# Substitutions in a minibinder against a ubiquitin-like domain

The target is a ubiquitin-like domain-containing protein from Bacillota, and the sequence used may be a single domain of it. Its binding site spans an exposed strand edge, a neighboring helix and nearby loops, mixing hydrophobic and charged side chains.

Target sequence: MDYIMITLQTADGRQADLKVPAFVPVGDLLDMLEEALQLRKGPQTRLQAEPLGRILQSAKTLGEQGVCHGALLTVIS

Starting binder, 84 residues: GITKEDLEYLKNYAIENGLYDEKNKPKKLEDIKDPRVREIYDKIEKELSEEIMKMVFEFFSENGAKPPPMLLRIFHRFLIILLQ

A model of the two together, with the target as the first chain:
Amino acid sequence: MDYIMITLQTADGRQADLKVPAFVPVGDLLDMLEEALQLRKGPQTRLQAEPLGRILQSAKTLGEQGVCHGALLTVIS
Amino acid sequence: GITKEDLEYLKNYAIENGLYDEKNKPKKLEDIKDPRVREIYDKIEKELSEEIMKMVFEFFSENGAKPPPMLLRIFHRFLIILLQ
Repeated sequence: MDYIMITLQTADGRQADLKVPAFVPVGDLLDMLEEALQLRKGPQTRLQAEPLGRILQSAKTLGEQGVCHGALLTVIS
Repeated sequence: GITKEDLEYLKNYAIENGLYDEKNKPKKLEDIKDPRVREIYDKIEKELSEEIMKMVFEFFSENGAKPPPMLLRIFHRFLIILLQ
């Protein structure tokens, strides 16, 4: 499937359940989320994925990095 | 529908006008001077679906390019937010 359900946890403690495209590079996904959720992000902002236990590479997609339905994605500044 | 020709035109326009540079990013669709570009974006926004978004991202990926900033603005409205 090209869209997955995840929980996003922001640096300021907000939490949202989102349907996100797994085929979008993480950097582009963060740009879309910045506008939608009013995130404060910079060039060093990353996503950490659980249960994978990895900080995701911004140039790769969620799908390429093995992020599955139900993942927790935490914004790391 | 949205064609590969439409997407190629958007890509070339963005390259030619430096739209990947933060200082050149259009803030609104009406700020874009090219009427064909405005028409293509309007069509994408009106026809937006999970399939269209995937097709657009695949097109840019296959061509070694990023989607122009205006496309990312259009796509953010498609994200589903479930509040807790």

All structures here are models, and every outcome is a prediction drawn from the modeled interface rather than a measurement. Each mutant is made from the working design, meaning the best one so far, and compared with it. Substitutions are always in the binder.

## S61R and L79I

Binder Ser61, in helix 3, has no steady target contact, while Leu79, in the loop before the binder's strand, touches target Met32 and Leu33. The mutant ranks higher and becomes the working design. Arg61 lies against target Pro25 and forms a salt bridge with Glu64. Ile79 keeps leucine's contacts and adds target Leu18, Val20 and Ala36. Charge pairing and fuller hydrophobic packing may both help, but this mutant cannot separate them.

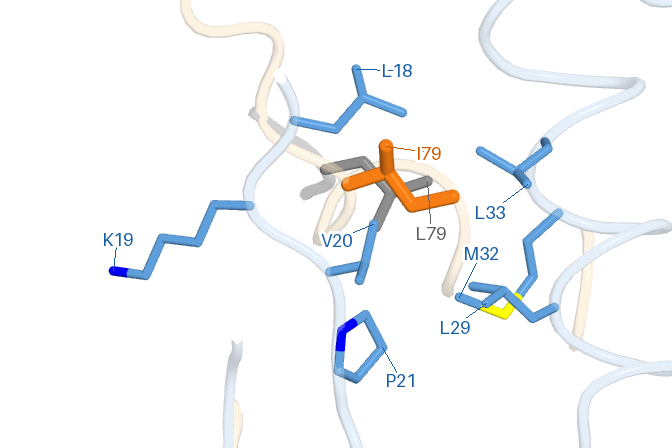
L79I, with the old side chain gray, the new one orange, and target residues including Leu18, Val20, Met32 and Leu33 blue. Only one of the repeated predictions is pictured each time, with dashes for its possible hydrogen bonds; some don't hold up in repeat predictions, and the text doesn't count them.

## H76A

In binder helix 4, His76 rests against target Met32, Glu35 and Ala36. The predicted effect of alanine is positive, and the substitution is carried forward. Ala76 touches only Met32 and Glu35 of the target. No new contact explains the gain, though a small side chain may let the helices fit more comfortably.

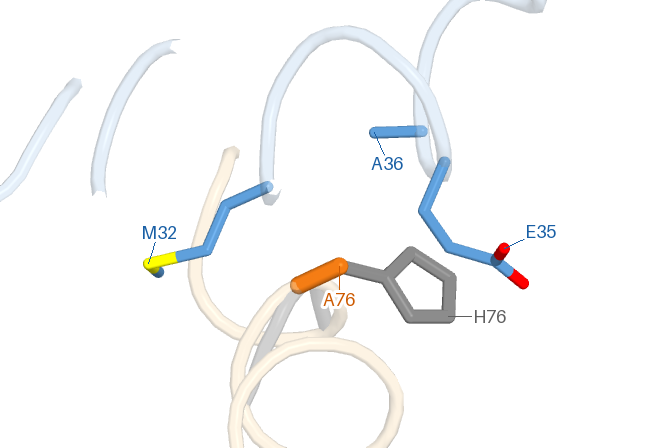
H76A beside target Met32, Glu35 and Ala36.

## I81A

Ile81, on the binder's strand, contacts target Leu18 and Leu37. Alanine leaves the rank about the same and is not adopted. Ala81 only grazes target Asp17 and Leu18, suggesting that side-chain packing here contributes little.

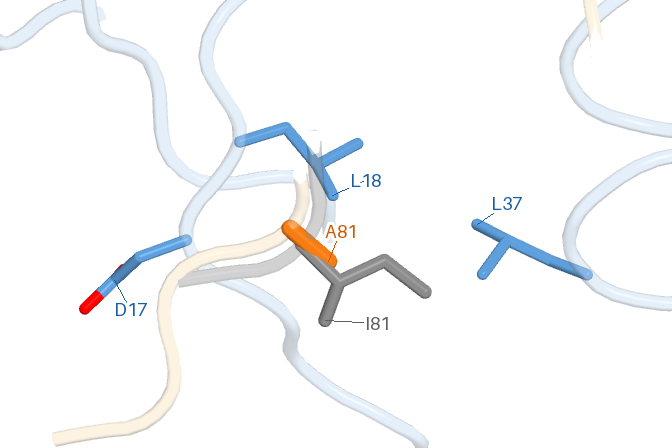
I81A with target Asp17, Leu18 and Leu37.

## K66Y

Binder loop residue Lys66 forms salt bridges with target Asp28 and Asp31. With tyrosine the design ranks far lower, so lysine stays. The mutant cannot be placed reliably on the target, leaving its contacts unknown. Losing the positive charge beside this acidic patch is a plausible cause.

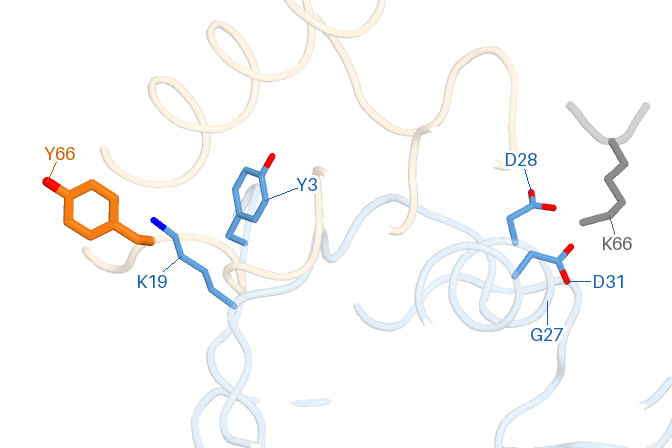
K66Y laid onto the working design's pose, near target Gly27, Asp28 and Asp31.

## L72Q

Leu72, in binder helix 4, lies against target Asp28, Asp31 and Met32. Glutamine has a strongly negative predicted effect and is dropped. It makes only faint contact with the same residues, and binder Pro67 leaves target Asp28. A polar amide probably covers the target's methionine less well than leucine does.

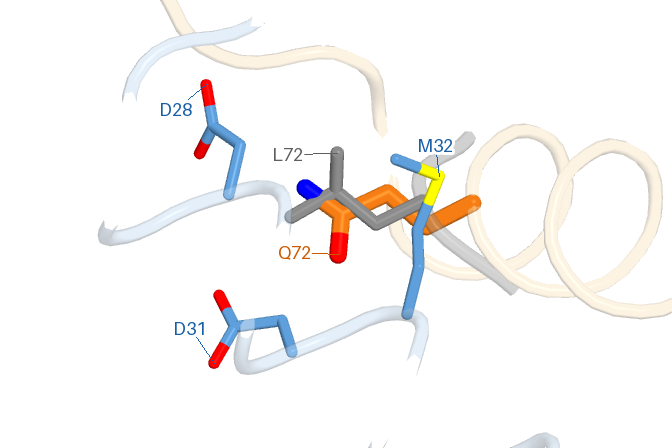
L72Q facing target Asp28, Asp31 and Met32.

## R61V

Binder Arg61 touches target Pro25 and pairs with Glu64. The valine mutant ranks lower, and arginine remains. Like the original serine, Val61 has no steady target contact, which suggests that arginine's reach and charge matter.

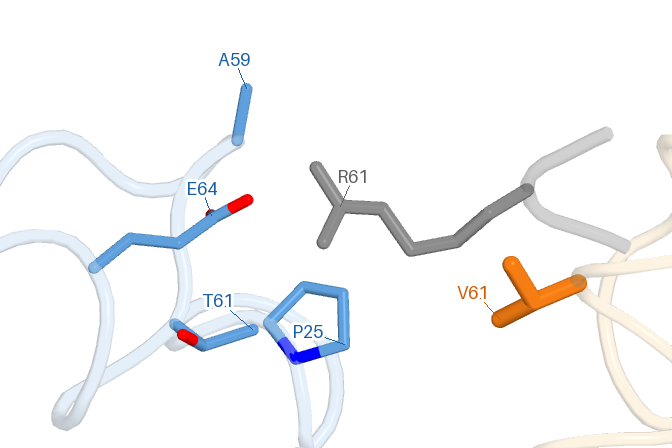
R61V with target Pro25, Ala59, Thr61 and Glu64.

## L72A

Alanine replaces binder Leu72, which covers target Asp28, Asp31 and Met32. The predicted effect is negative, so leucine is kept. Ala72 reaches only target Asp31. Together with L72Q, this points to a need for both size and hydrophobicity.

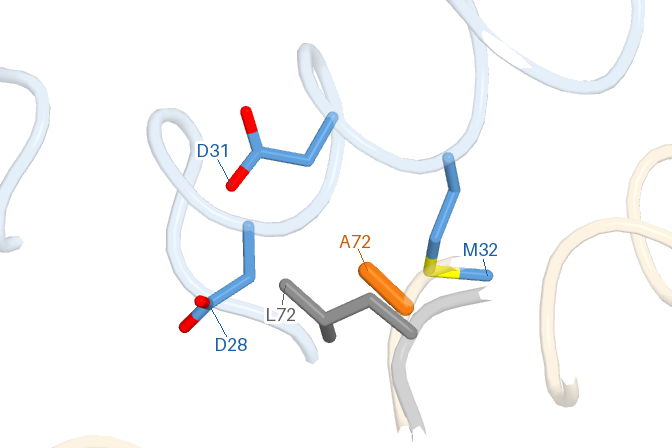
L72A opposite target Asp28, Asp31 and Met32.

## I81L

Binder Ile81, touching target Leu18 and Leu37, becomes its isomer leucine. The rank is essentially unchanged, and isoleucine stays. Leu81 retains only the contact with target Leu18, again suggesting a tolerant position.

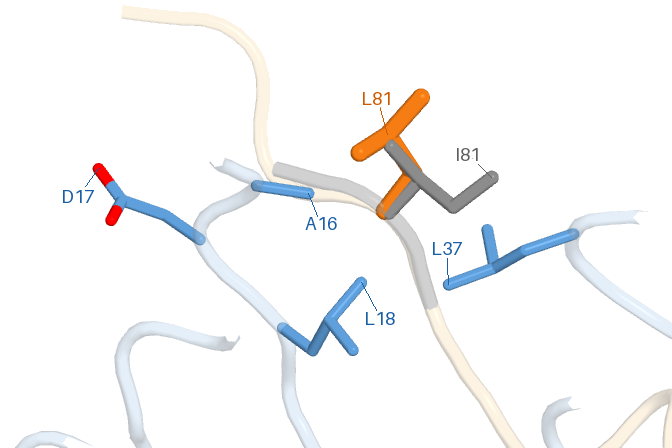
I81L among target Ala16, Asp17, Leu18 and Leu37.

## P67Y and I80Y

Binder loop residue Pro67 touches target Asp28, while Ile80, on the binder's strand, lies against target Lys19 and shares a backbone hydrogen bond with it. The double mutant ranks far lower and is set aside. Its modeled placement is too uncertain to give contacts. The bulky rings might disturb the loop's shape or the strand pairing, but neither substitution can be singled out.

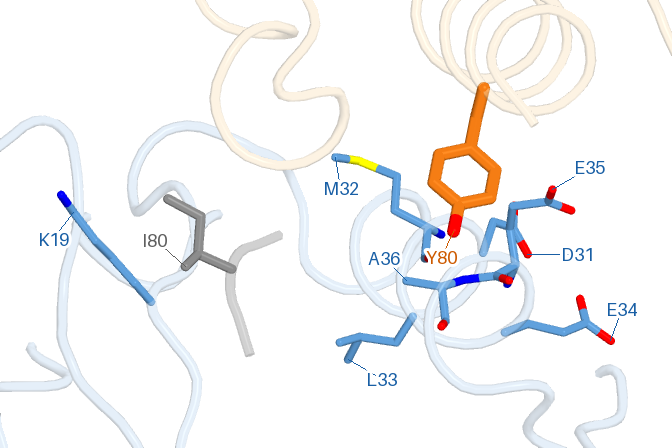
I80Y laid onto the working design's pose, with target Lys19 and Asp31 through Ala36.

## F75W

Phe75, in binder helix 4, leans on target Met32. The predicted effect of tryptophan is strongly negative, and phenylalanine is retained. Trp75 scarcely meets that methionine, and binder Ile79, Ile81 and Leu82 lose contact with target Ala36, Leu37 and Asp17, respectively. The larger ring probably fits poorly and disturbs the neighboring segment.

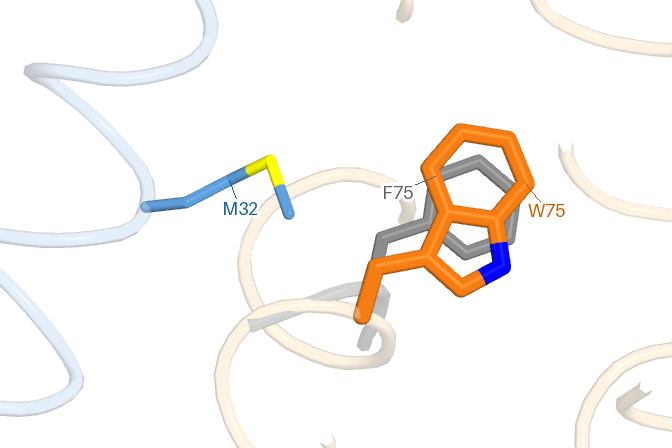
F75W next to target Met32.

## M53W

Met53, in binder helix 3, sits against target Pro21 and Phe23. The tryptophan mutant ranks much lower and is not kept. Trp53 holds both contacts and adds target Tyr3, but binder Phe57 changes partners and binder Ile79 loses target Leu18. The extra bulk may cost more in surrounding packing than it gains locally.

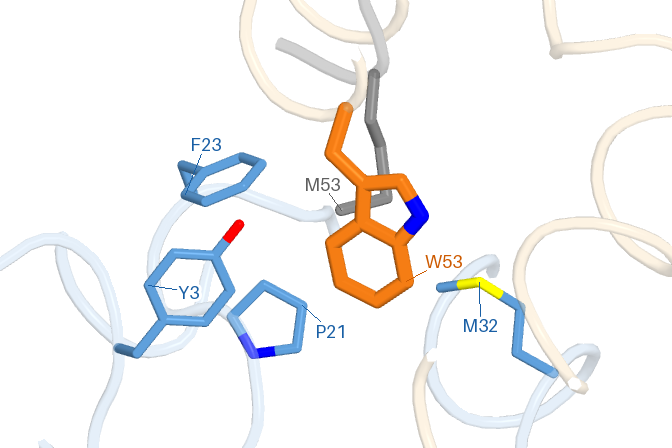
M53W with target Tyr3, Pro21, Phe23 and Met32.

## L83F

Near the end of the binder's strand, Leu83 only brushes target Asp17. Phenylalanine ranks far higher and joins the working design. Phe83 rests against that aspartate and forms a backbone hydrogen bond with it. Since this bond uses main-chain atoms, the ring probably helps by holding the strand's end in a position to pair.

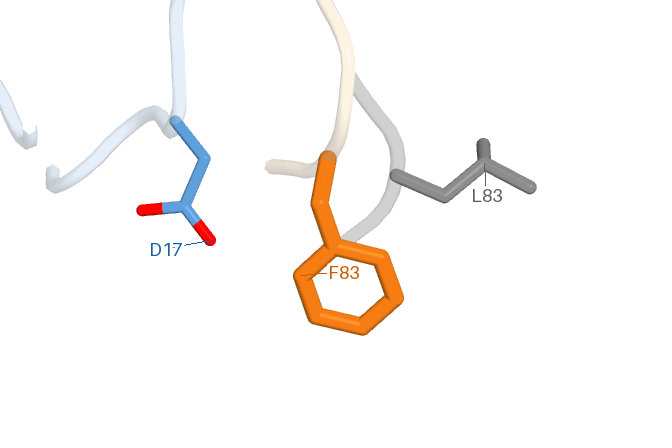
L83F alongside target Asp17.

## L82R

Binder strand residue Leu82 contacts target Met5, Asp17, Leu18 and Lys19, with a backbone hydrogen bond to Asp17. Arginine has a large negative predicted effect, so leucine remains. Arg82 keeps the hydrogen bond, but its packing shrinks to target Met5. A positive charge likely suits this partly hydrophobic spot poorly, especially with target Lys19 nearby.

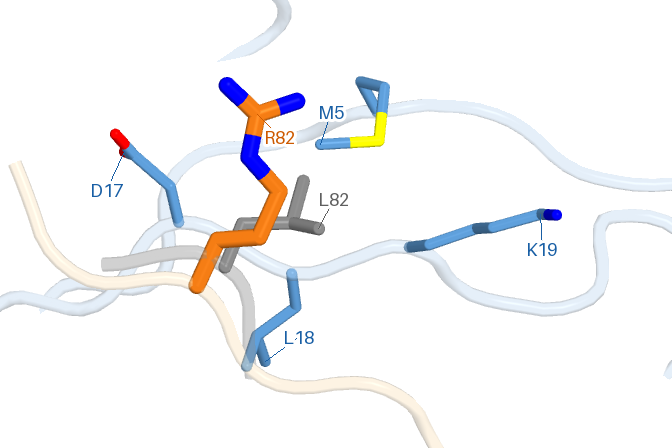
L82R with target Met5, Asp17, Leu18 and Lys19.

## E50K and L82F

Glu50, in binder helix 3, touches target Tyr3, and binder Leu82 spans target Met5 and Asp17 through Lys19. This pair ranks lower and is not carried forward. Lys50 keeps target Tyr3 and adds Phe23 and a salt bridge to Asp2. Phe82 preserves leucine's contacts, yet binder Phe83 loses its packing and hydrogen bond with target Asp17. That loss may outweigh the new salt bridge, although neither substitution is tested alone.

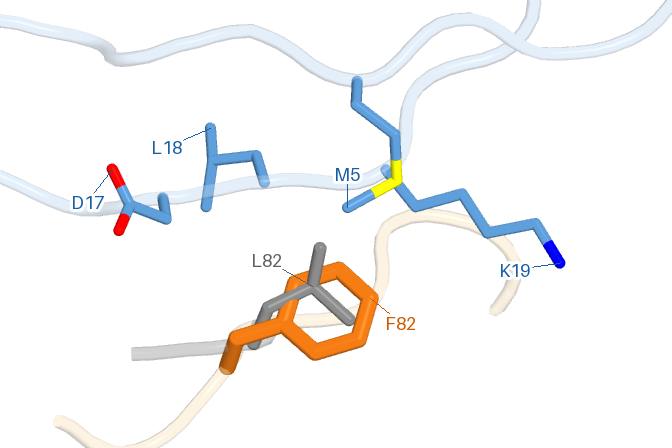
L82F against target Met5, Asp17, Leu18 and Lys19.

## L82R and F83A

Binder Leu82 and Phe83 both touch target Asp17 and bond to its backbone, with Leu82 also reaching target Met5, Leu18 and Lys19. The predicted effect is strongly negative, and the working design stands. The binder shifts on the target, with Arg82 against the like-charged target Lys19 and Ala83 only skimming target Asp17 and Leu18. Repulsion and lost strand pairing are likely causes. Because L82R alone already ranks far lower, alanine's share is unclear.

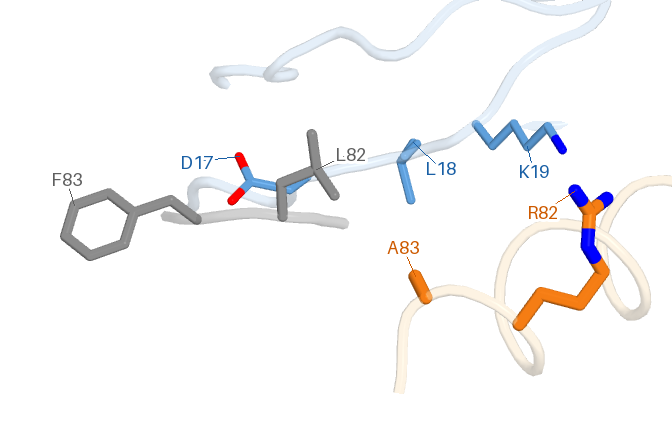
L82R and F83A near target Asp17, Leu18 and Lys19, with the working design laid onto the mutant's pose.

## I79F and F83M

Binder Ile79 nestles among target Leu18, Val20, Met32, Leu33 and Ala36, while binder Phe83 pairs with target Asp17. The mutant ranks far lower and is discarded. Phe79 lies outside the pocket, grazing target Tyr3, Lys19 and Pro21. Binder Ile80 takes over part of the pocket and loses its backbone bond to target Lys19, while Met83 makes the contacts that binder Leu82 has in the working design. This looks like a strand slipping by one residue, perhaps because a ring is too large for the pocket, but the two substitutions are not separated.

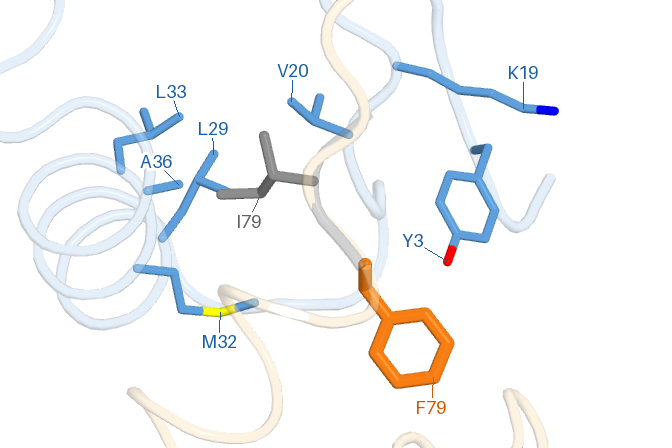
I79F with target residues including Tyr3, Lys19, Val20, Met32 and Leu33.

## F57L

Phe57, in binder helix 3, covers target Val24, Pro25 and Asp28. The predicted effect of leucine is roughly neutral, and phenylalanine stays. Leu57 touches only target Val24, so the ring's other contacts appear dispensable.

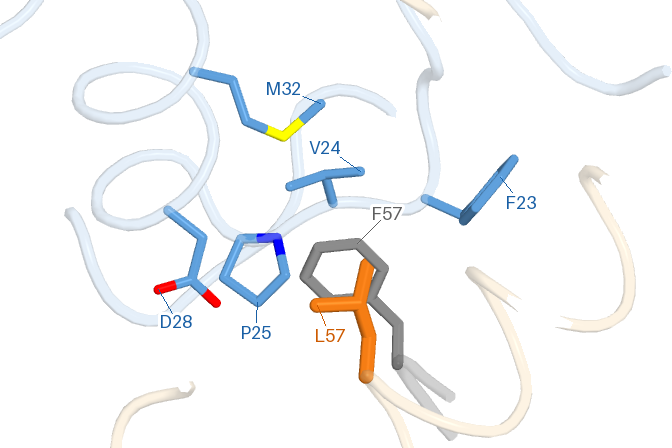
F57L near target Phe23, Val24, Pro25, Asp28 and Met32.

## The design with S61R, H76A, L79I and L83F

The best design overall carries these four substitutions. It ranks far higher than the start, and its interface is predicted with confidence.

Final sequence: GITKEDLEYLKNYAIENGLYDEKNKPKKLEDIKDPRVREIYDKIEKELSEEIMKMVFEFFRENGAKPPPMLLRIFARFIIILFQ

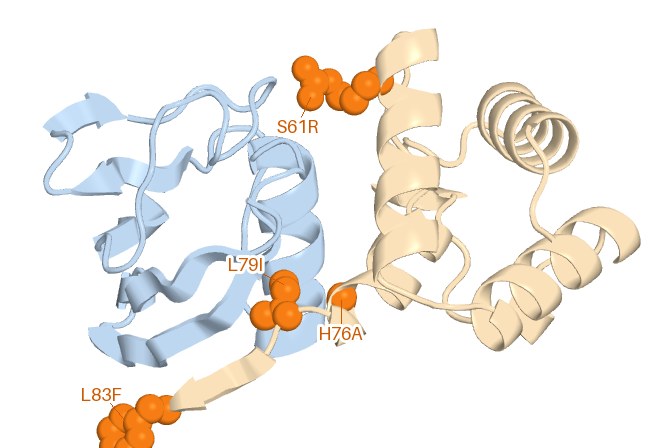
The whole final complex, with the target pale blue, the binder pale orange and the side chains that differ from the start as orange spheres.

The predictions favor a binder whose strand pairs with target Lys19 and Asp17 through the backbone of positions 80, 82 and 83, with leucine at 82 and phenylalanine at 83. Beside it, they favor isoleucine at 79 in the target's hydrophobic pocket, and binder Leu72, Phe75 and a small Ala76 around target Met32. Along the rim, binder Met53 suits target Pro21 and Phe23, while long, positive side chains at 61 and 66 meet the target's acidic residues. Binder positions 57 and 81 tolerate the nonpolar replacements tried.

The predictions disfavor tryptophan at 53 or 75, a small or polar residue at 72, arginine at 82, and loss of the charge at 61 or 66. Added bulk at 67, 79, 80 or 82 also warrants caution, though that evidence comes only from double mutants.